A histidine on a helix marks this site on a MAGE domain-containing protein from Paenibacillus, offering a nanobody both a ring to lean against and nitrogens for hydrogen bonding. All structures and binding effects described here are model predictions, not experimental findings.

Target sequence: MEQEPTSEPSARLAGAAAGESAFRVPGTLGLQDQALIKEFILLPILLTVLERNRIKIESSTMKLKAAYLEMLDKVMKTVHTDLTAVRRQLRRRGVQVYLETKDEEGIRHLYVYQGYSDRVFLRWVFVEAELRIRFAAYFGYEIH

Starting nanobody: EVQLVESGGGLVQAGGSLRLSCVASGITISSNYMAWYRQPPGNERDWVATIGVSGTIYADSVKGRFTVSRDNAKNTLYLQMNSLEPEDTATYYCWDAENDIWGQGTLVTVSS

Modelled complex:
Amino acid sequence: MEQEPTSEPSARLAGAAAGESAFRVPGTLGLQDQALIKEFILLPILLTVLERNRIKIESSTMKLKAAYLEMLDKVMKTVHTDLTAVRRQLRRRGVQVYLETKDEEGIRHLYVYQGYSDRVFLRWVFVEAELRIRFAAYFGYEIH
Amino acid sequence: EVQLVESGGGLVQAGGSLRLSCVASGITISSNYMAWYRQPPGNERDWVATIGVSGTIYADSVKGRFTVSRDNAKNTLYLQMNSLEPEDTATYYCWDAENDIWGQGTLVTVSS
């Protein structure tokens, strides 16, 4: 049986496995990478949802309209900051994520990690639930 | 084929101005959520400014100096950069959030 090849993404056999995290399972993502990929997918969607709401507020006759727009713009800046950080972390961890398709059922991405690839499919009902959680967090309130 | 192509980068003295363009082909960007990013040499890509249908948002480091705009007839996004500083030296990219598409970038070098 041949020795492990040289660098990262394949099942390189390190002679010294320290703890339980030394093994790589093909196609398996760690929990942190799964969370980062989820944010990578969801934060751009949140931004487009907030922009559509911004359009509706801008065209309305609601009182304190400028205050609502200022609040929304501040939140969107924070989301951009977080999205930038998510992209940086995925790059540093060697995870690449690509949009493949959107349809009436959901959104599909391809990810590439350590030479392996697989797909993540998020149904729109899941996306909506996750966006609601993030919306509450960004706007500073709790969901009951 | 879908592409975003940036142009207008170059060498400019501190205090000067440049206007960057991002021309879209294969898609229409007139109602898309679009952004400019920049990557300084040896550093990570950072958000600069965003334009939606109705509004614009700027990173604090560029507010008051940079203006993002869009010409729907030309399917083109612009970044007007004024009062340039050496810290603005970077490769500038446009991003279409709707389609997750990036341009290849245009280099801006601001000399002291």
């Amino acid at each position: 049986m041949e020795q492990e090849p040289t660098s990262e993404p394949s099942a390189r056999l390190a002679g010294a496995a320290a703890g339980e995290s030394a093994f790589r399972v093909p196609g398996t993502l760690g929990l942190q990478d799964q969370a980062l990929i989820k944010e990578f997918i969801l934060l751009p969607i949140l931004l487009t949802v907030l922009e559509r709401n911004r359009i509706k507020i801008e065209s309305s006759t609601m009182k304190l309209k400028a205050a609502y727009l200022e609040m929304l713009d501040k939140v969107m800046k924070t989301v951009h900051t977080d999205l930038t950080a998510v992209r940086r972390q995925l790059r540093r961890r060697g995870v690449q994520v690509y949009l493949e398709t959107k349809d009436e059922e959901g959104i599909r991405h391809l990810y590439v990690y350590q030479g392996y690839s697989d797909r993540v499919f998020l149904r729109w009902v899941f996306v909506e639930a996750e966006l609601r959680i993030r919306f509450a967090a960004y706007f500073g309130y709790e969901i009951h | 084929e879908v592409q975003l192509v940036e142009s207008g980068g170059g060498l400019v003295q501190a205090g000067g101005s440049l206007r960057l363009s991002c021309v879209a082909s294969g898609i229409t960007i007139s109602s898309n959520y679009m952004a400019w990013y920049r990557q300084p040499p040896g550093n990570e890509r950072d958000w600069v400014a965003t334009i939606g249908v109705s509004g614009t948002i700027y990173a604090d480091s560029v507010k008051g100096r940079f203006t993002v705009s869009r010409d729907n007839a030309k399917n083109t996004l612009y970044l007007q950069m004024n009062s340039l500083e050496p810290e603005d030296t970077a490769t500038y990219y446009c991003w279409d959030a709707e389609n997750d598409i990036w341009g290849q970038g245009t280099l801006v070098t601001v000399s002291s």

That histidine, target His80, meets binder Tyr33, Trp47 and Thr50. The binder's CDR2 loop lies along target Glu51, Arg54 and Ile55, its CDR3 reaches target Pro44 and Thr48, and its framework faces target Lys77, Arg87 and Arg88. Each step mutates the best design so far, initially this nanobody.

Problem: Is the Ser54Trp+Ile57Asp variant predicted to bind worse than the starting design?

Solution: Yes, far worse. In CDR2, Ser54 hydrogen-bonds to target Arg54, while Ile57 rests against target Asp73, Met76 and Lys77. The variant cannot be placed reliably. Tryptophan may crowd the helix and aspartate may repel target Asp73, but their effects cannot be separated.

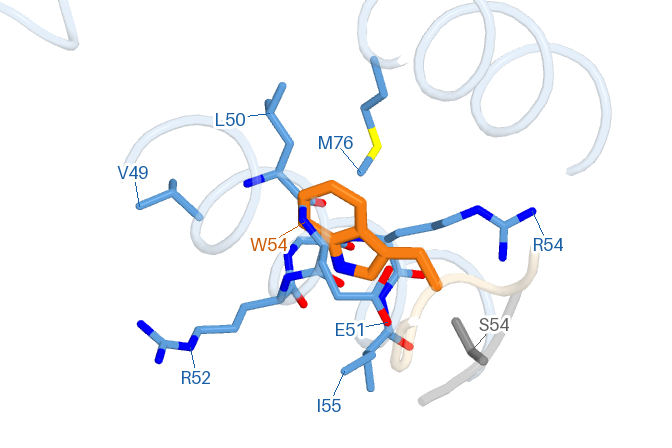
Ser54Trp is laid onto the earlier design's pose, with the old side chain gray, the new one orange, and target residues including Glu51, Arg54 and Ile55 blue. Each close-up shows one of several predicted models, with close polar atoms joined by dashes; the text follows the consensus of the predictions, so the two can differ.

Problem: What is the net effect on binding of Glu98Asp?

Solution: A large predicted loss. Glu98 in CDR3 touches target Thr48, forms a salt bridge with target Arg52 and has a backbone hydrogen bond to target Lys102. With aspartate, no dependable binding arrangement emerges. The charge is unchanged, so the shorter reach is the likely cause.

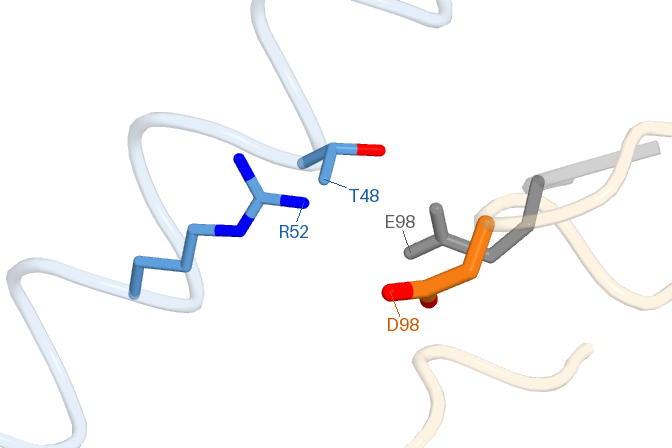
Glu98Asp is shown beside target Thr48 and Arg52.

Problem: Is Ile57Leu harmful or helpful to the complex?

Solution: Helpful in the model, and it is carried forward. Leucine lies against the same target residues as isoleucine: Asp73, Met76 and Lys77. The contacts do not explain the gain, though branching farther from the backbone may give a more comfortable fit.

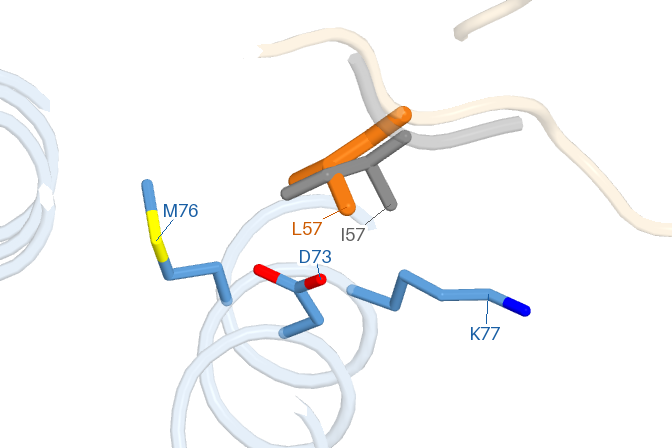
Ile57Leu is shown with target Asp73, Met76 and Lys77.

Problem: Can you tell whether Ala97Asn damages the interface?

Solution: It is predicted to benefit binding, and it joins Leu57 in the best design so far. Ala97 in CDR3 only grazes target Thr48. Asparagine hydrogen-bonds to that threonine and to the backbone of target Pro44, also resting against the proline, so its amide seems well matched to these polar groups. Elsewhere, binder Arg45 gains a backbone hydrogen bond to target Arg88, while binder Glu98 leaves target Thr48.

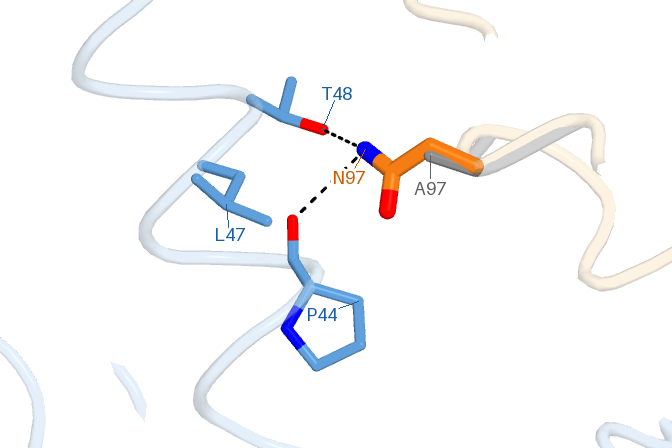
Ala97Asn is shown with target Pro44, Leu47 and Thr48.

Problem: Is Val53Leu+Asn97Ser expected to bind worse than the best design so far?

Solution: Yes, far worse. Leu53 in CDR2 keeps valine's backbone hydrogen bond to target Glu51 and its contact with target Ile55. Ser97 loses asparagine's hydrogen bonds and merely brushes target Thr48, and the link from binder Arg45 to target Arg88 disappears. The contacts point toward serine, but leucine could also contribute.

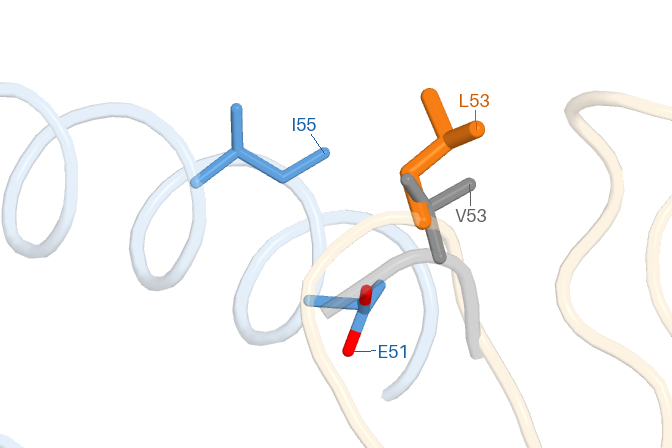
Val53Leu is shown beside target Glu51 and Ile55.

Problem: What is the net effect of Glu98Asp now that Leu57 and Asn97 are present?

Solution: A net loss in predicted binding. Asp98 retains the backbone hydrogen bond to target Lys102 but gives up the salt bridge with target Arg52. This supports the idea that glutamate's extra carbon provides useful reach.

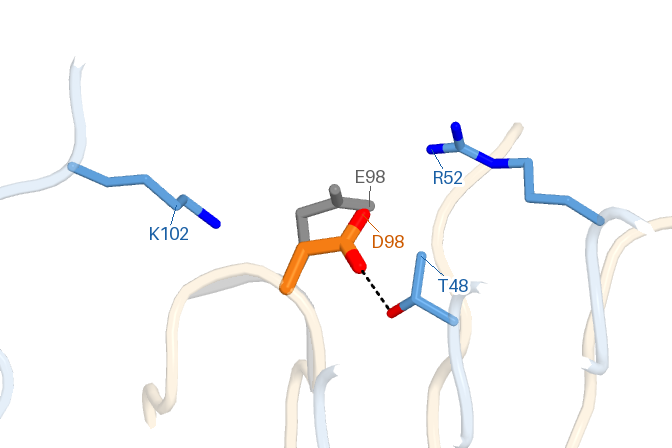
Glu98Asp is shown with target Thr48, Arg52 and Lys102.

Problem: Does Leu57Tyr+Asp100Asn harm or help the complex?

Solution: It is predicted to do great harm. Beforehand, Leu57 sits against target Asp73 and Met76, and Asp100 in CDR3 touches target Leu99. Afterward, the model finds no trustworthy placement. The ring may be too bulky, the lost charge may matter, or both.

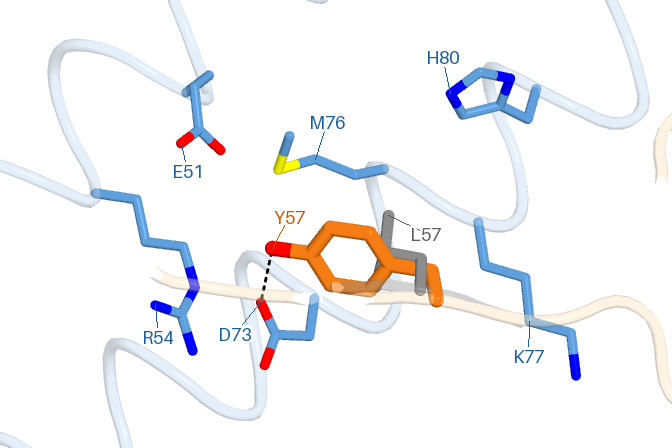
Leu57Tyr is shown among target residues including Asp73, Met76, Lys77 and His80.

Problem: Would you say Ser54Gly+Asn97Thr damages the interface?

Solution: Yes, predicted binding suffers badly, and the variant's position on the target is uncertain. Glycine removes the hydroxyl that bonds to target Arg54 and may loosen CDR2. Threonine replaces the amide that links target Pro44 and Thr48. Either loss could be responsible.

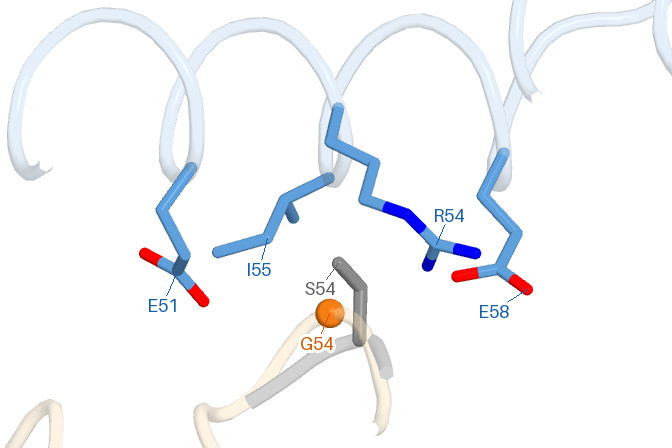
Ser54Gly is shown with target Glu51, Arg54, Ile55 and Glu58.

Problem: Is the Val53Asp variant worse at binding than the best design so far?

Solution: Yes, it is predicted to be worse. Asp53 keeps the backbone bond to target Glu51 and still touches target Ile55, but a carboxylate probably suits neither an acidic nor a greasy neighbour. Binder Arg45 also loses its bond to target Arg88, and binder Lys63 comes near the like-charged target Lys77.

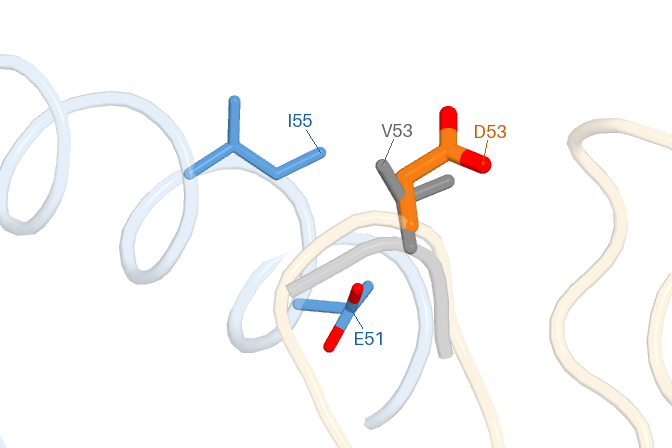
Val53Asp is shown beside target Glu51 and Ile55.

Problem: What is the net effect on binding of Asp100Met?

Solution: A large computed loss. Methionine keeps aspartate's contact with target Leu99 and adds target Phe40 and His109. However, binder Trp95 no longer rests on target Pro44, binder Ser54 stops packing against target Arg54, and binder Arg45 loses its bond to target Arg88. Accommodating the longer side chain may unsettle the rest of the interface.

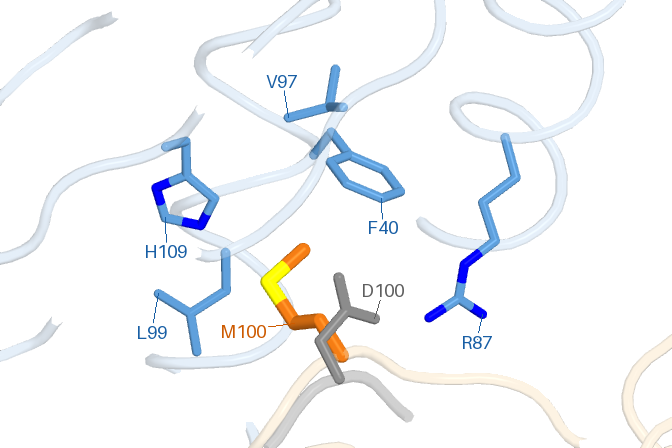
Asp100Met is shown among target residues including Phe40, Leu99 and His109.

Problem: Is Thr56Arg harmful or helpful to the complex?

Solution: Neither; the prediction is roughly neutral, and the best design so far stands. Neither side chain at this CDR2 position holds a lasting contact with the target, which may explain the tolerance. Some packing by binder Ser54, Trp95 and Asp100 disappears at no evident cost.

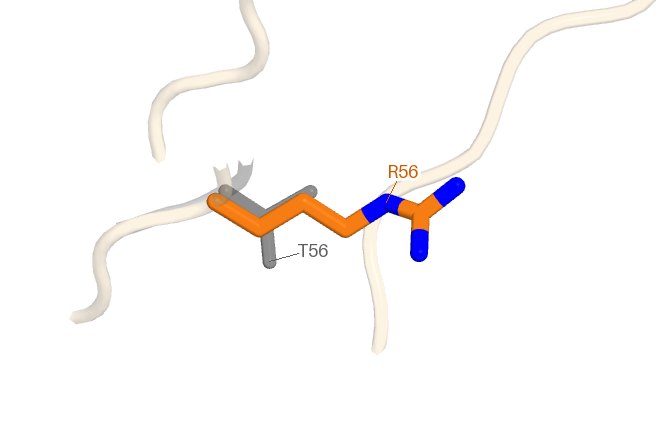
Thr56Arg is shown with no target residue close enough to draw.

Problem: Can you tell whether Gly55Ser+Asp100Tyr damages the interface?

Solution: Yes, binding is expected to suffer. Gly55 in CDR2 hardly reaches target Arg54, whereas serine leans on it and hydrogen-bonds to target Glu51. Tyr100 spreads beyond target Leu99 to target Phe40, Ile41, Pro44, Ile107 and His109, bonding to the Ile41 backbone. Yet binder Arg45, Ser54 and Trp95 lose the same contacts as with Asp100Met. That resemblance suggests bulk at position 100 is the trouble, though this step does not isolate it.

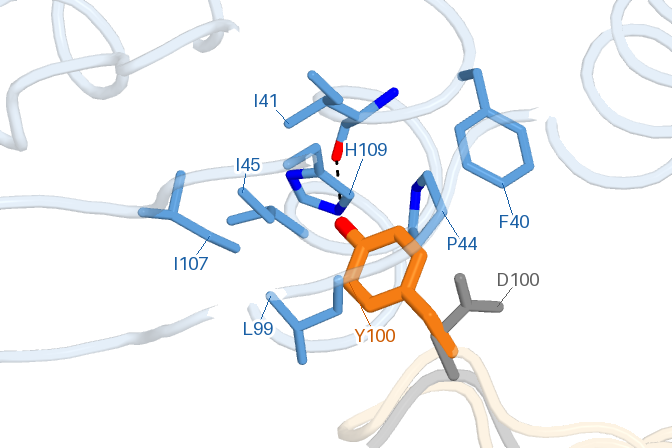
Asp100Tyr is shown among target residues including Phe40, Ile41, Pro44 and Leu99.

Problem: Does Ser54Thr bind worse than the best design so far?

Solution: No, their predicted binding is comparable, and serine stays. Threonine preserves the hydrogen bonds to target Arg54 and the contact with target Ile55. It loses the backbone bond to target Glu51 and packs against target Glu58 instead of Arg54. A small side chain with a hydroxyl appears to suffice.

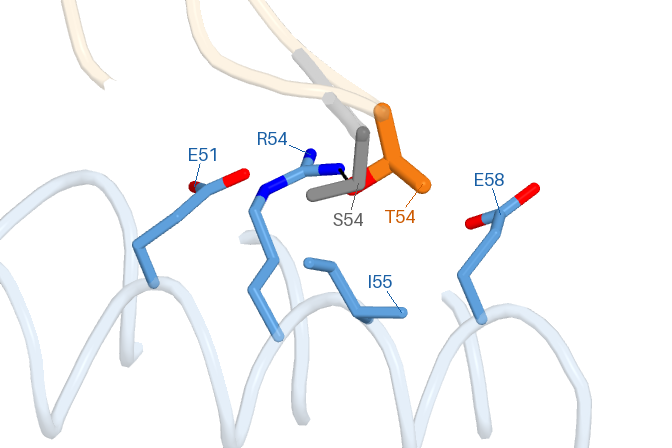
Ser54Thr is shown with target Glu51, Arg54, Ile55 and Glu58.

Problem: What is the net effect on binding of Ser54Lys?

Solution: A large modelled loss. Lysine touches only target Glu58, surrendering serine's hydrogen bonds to target Glu51 and Arg54. A long, positive side chain probably fits poorly so close to that arginine, even with an acid nearby.

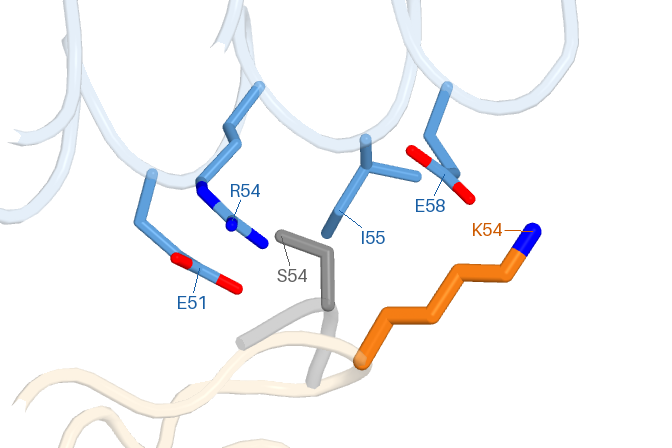
Ser54Lys is shown with target Glu51, Arg54, Ile55 and Glu58.

Problem: Is Asn97His+Asp100Thr harmful or helpful to the complex?

Solution: Very harmful, according to the prediction. The original CDR3 residues engage target Pro44, Thr48 and Leu99, but the variant yields no credible complex to inspect. Histidine may fail to reproduce asparagine's bonding geometry, although threonine could share the blame.

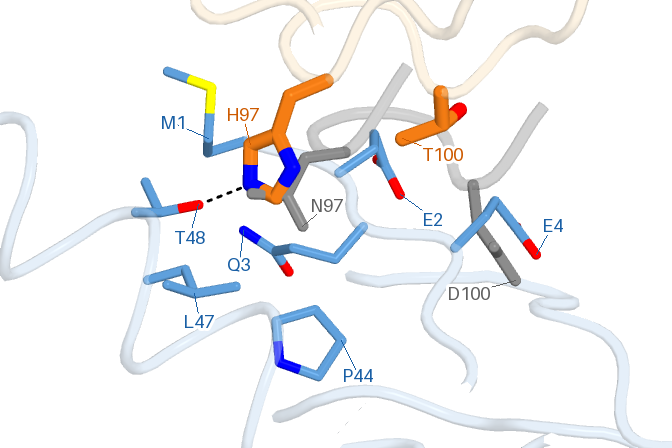
Asn97His+Asp100Thr is shown with target residues including Pro44, Leu47 and Thr48.

Problem: Would you say Val53Tyr+Asp100Tyr damages the interface?

Solution: Yes, computed binding suffers greatly. Tyr53 adds nothing to valine's contacts with target Glu51 and Ile55, while Tyr100 touches target Pro44 as well as Leu99. Binder Ser54 gains a hydrogen bond to target Glu58 but loses its backbone bond and packing with target Arg54, and binder Arg45 releases target Arg88. One or both rings may be displacing the binder.

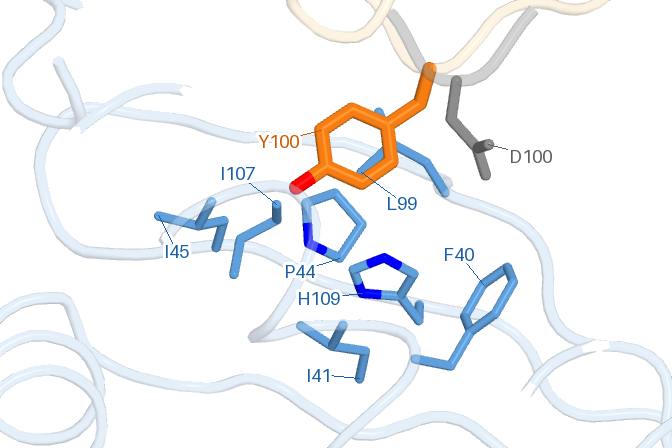
Asp100Tyr is shown near target residues including Phe40, Pro44, Leu99 and His109.

Problem: Is Gly55Ser+Thr56Arg worse at binding than the best design so far?

Solution: No, it is predicted to be better, and both mutations are kept. Where glycine only skims target Arg54, Ser55 hydrogen-bonds to target Glu51 through both backbone and side chain. Binder Ser54 also gains a hydrogen bond to target Glu58. Arg56 still has no stable partner and is roughly neutral alone, so serine probably supplies the gain, though cooperation between them remains possible.

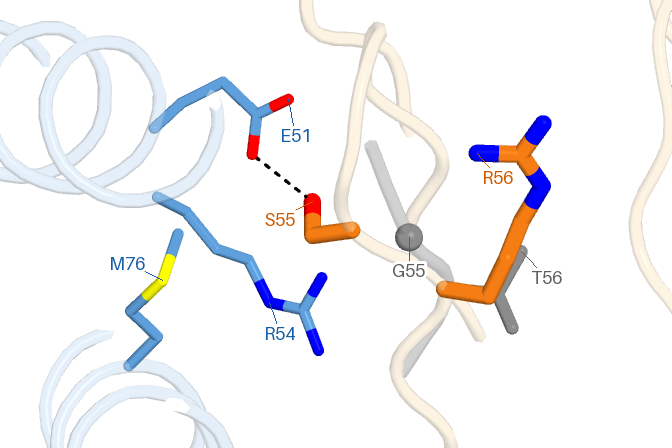
Gly55Ser+Thr56Arg is shown with target Glu51, Arg54 and Met76.

The best design overall carries Gly55Ser+Thr56Arg+Ile57Leu+Ala97Asn. It is predicted to bind far better than the starting nanobody, and its interface is modelled with confidence.

Final sequence: EVQLVESGGGLVQAGGSLRLSCVASGITISSNYMAWYRQPPGNERDWVATIGVSSRLYADSVKGRFTVSRDNAKNTLYLQMNSLEPEDTATYYCWDNENDIWGQGTLVTVSS

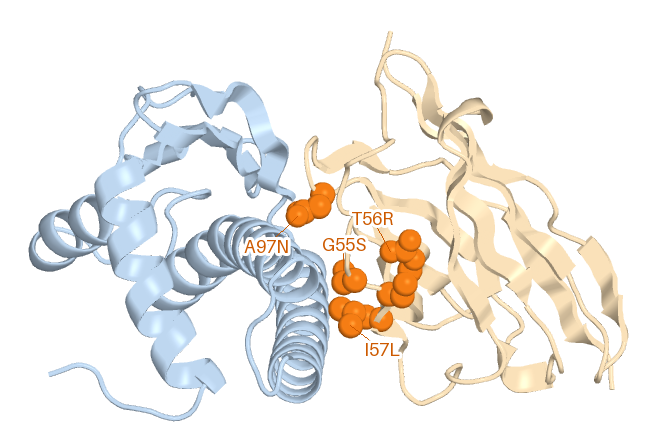
The whole final complex is shown with the target pale blue, the binder pale orange, and the side chains that differ from the start as orange spheres.

Against this target, the predictions favor compact side chains with well-placed hydrogen bonds around a largely aromatic core. Binder Tyr33, Trp47 and Thr50 surround target His80, and binder Tyr37, Trp95 and Trp102 meet target Arg87. The framework acids Glu44, Asp46 and Asp60 pair with target Arg92, Arg88 and Lys77, respectively. These positions are never mutated, so their importance is inferred from contacts alone.

In CDR2, the predictions favor valine at 53 against target Ile55, serine or threonine at 54 for target Arg54, serine at 55 for target Glu51, and leucine at 57 against target Met76. Position 56 accepts threonine or arginine. In CDR3, they favor asparagine at 97 for target Pro44 and Thr48, and aspartate at 100. Glutamate is preferred to aspartate at 98, although its salt bridge with target Arg52 is absent from the final model.

The predictions argue against an acid at binder position 53, a long side chain at 54 and, less certainly because they come with other mutations, aspartate or tyrosine at 57. They also discourage bulk at 100, where touching more of the target comes with lost contacts elsewhere and weaker predicted binding.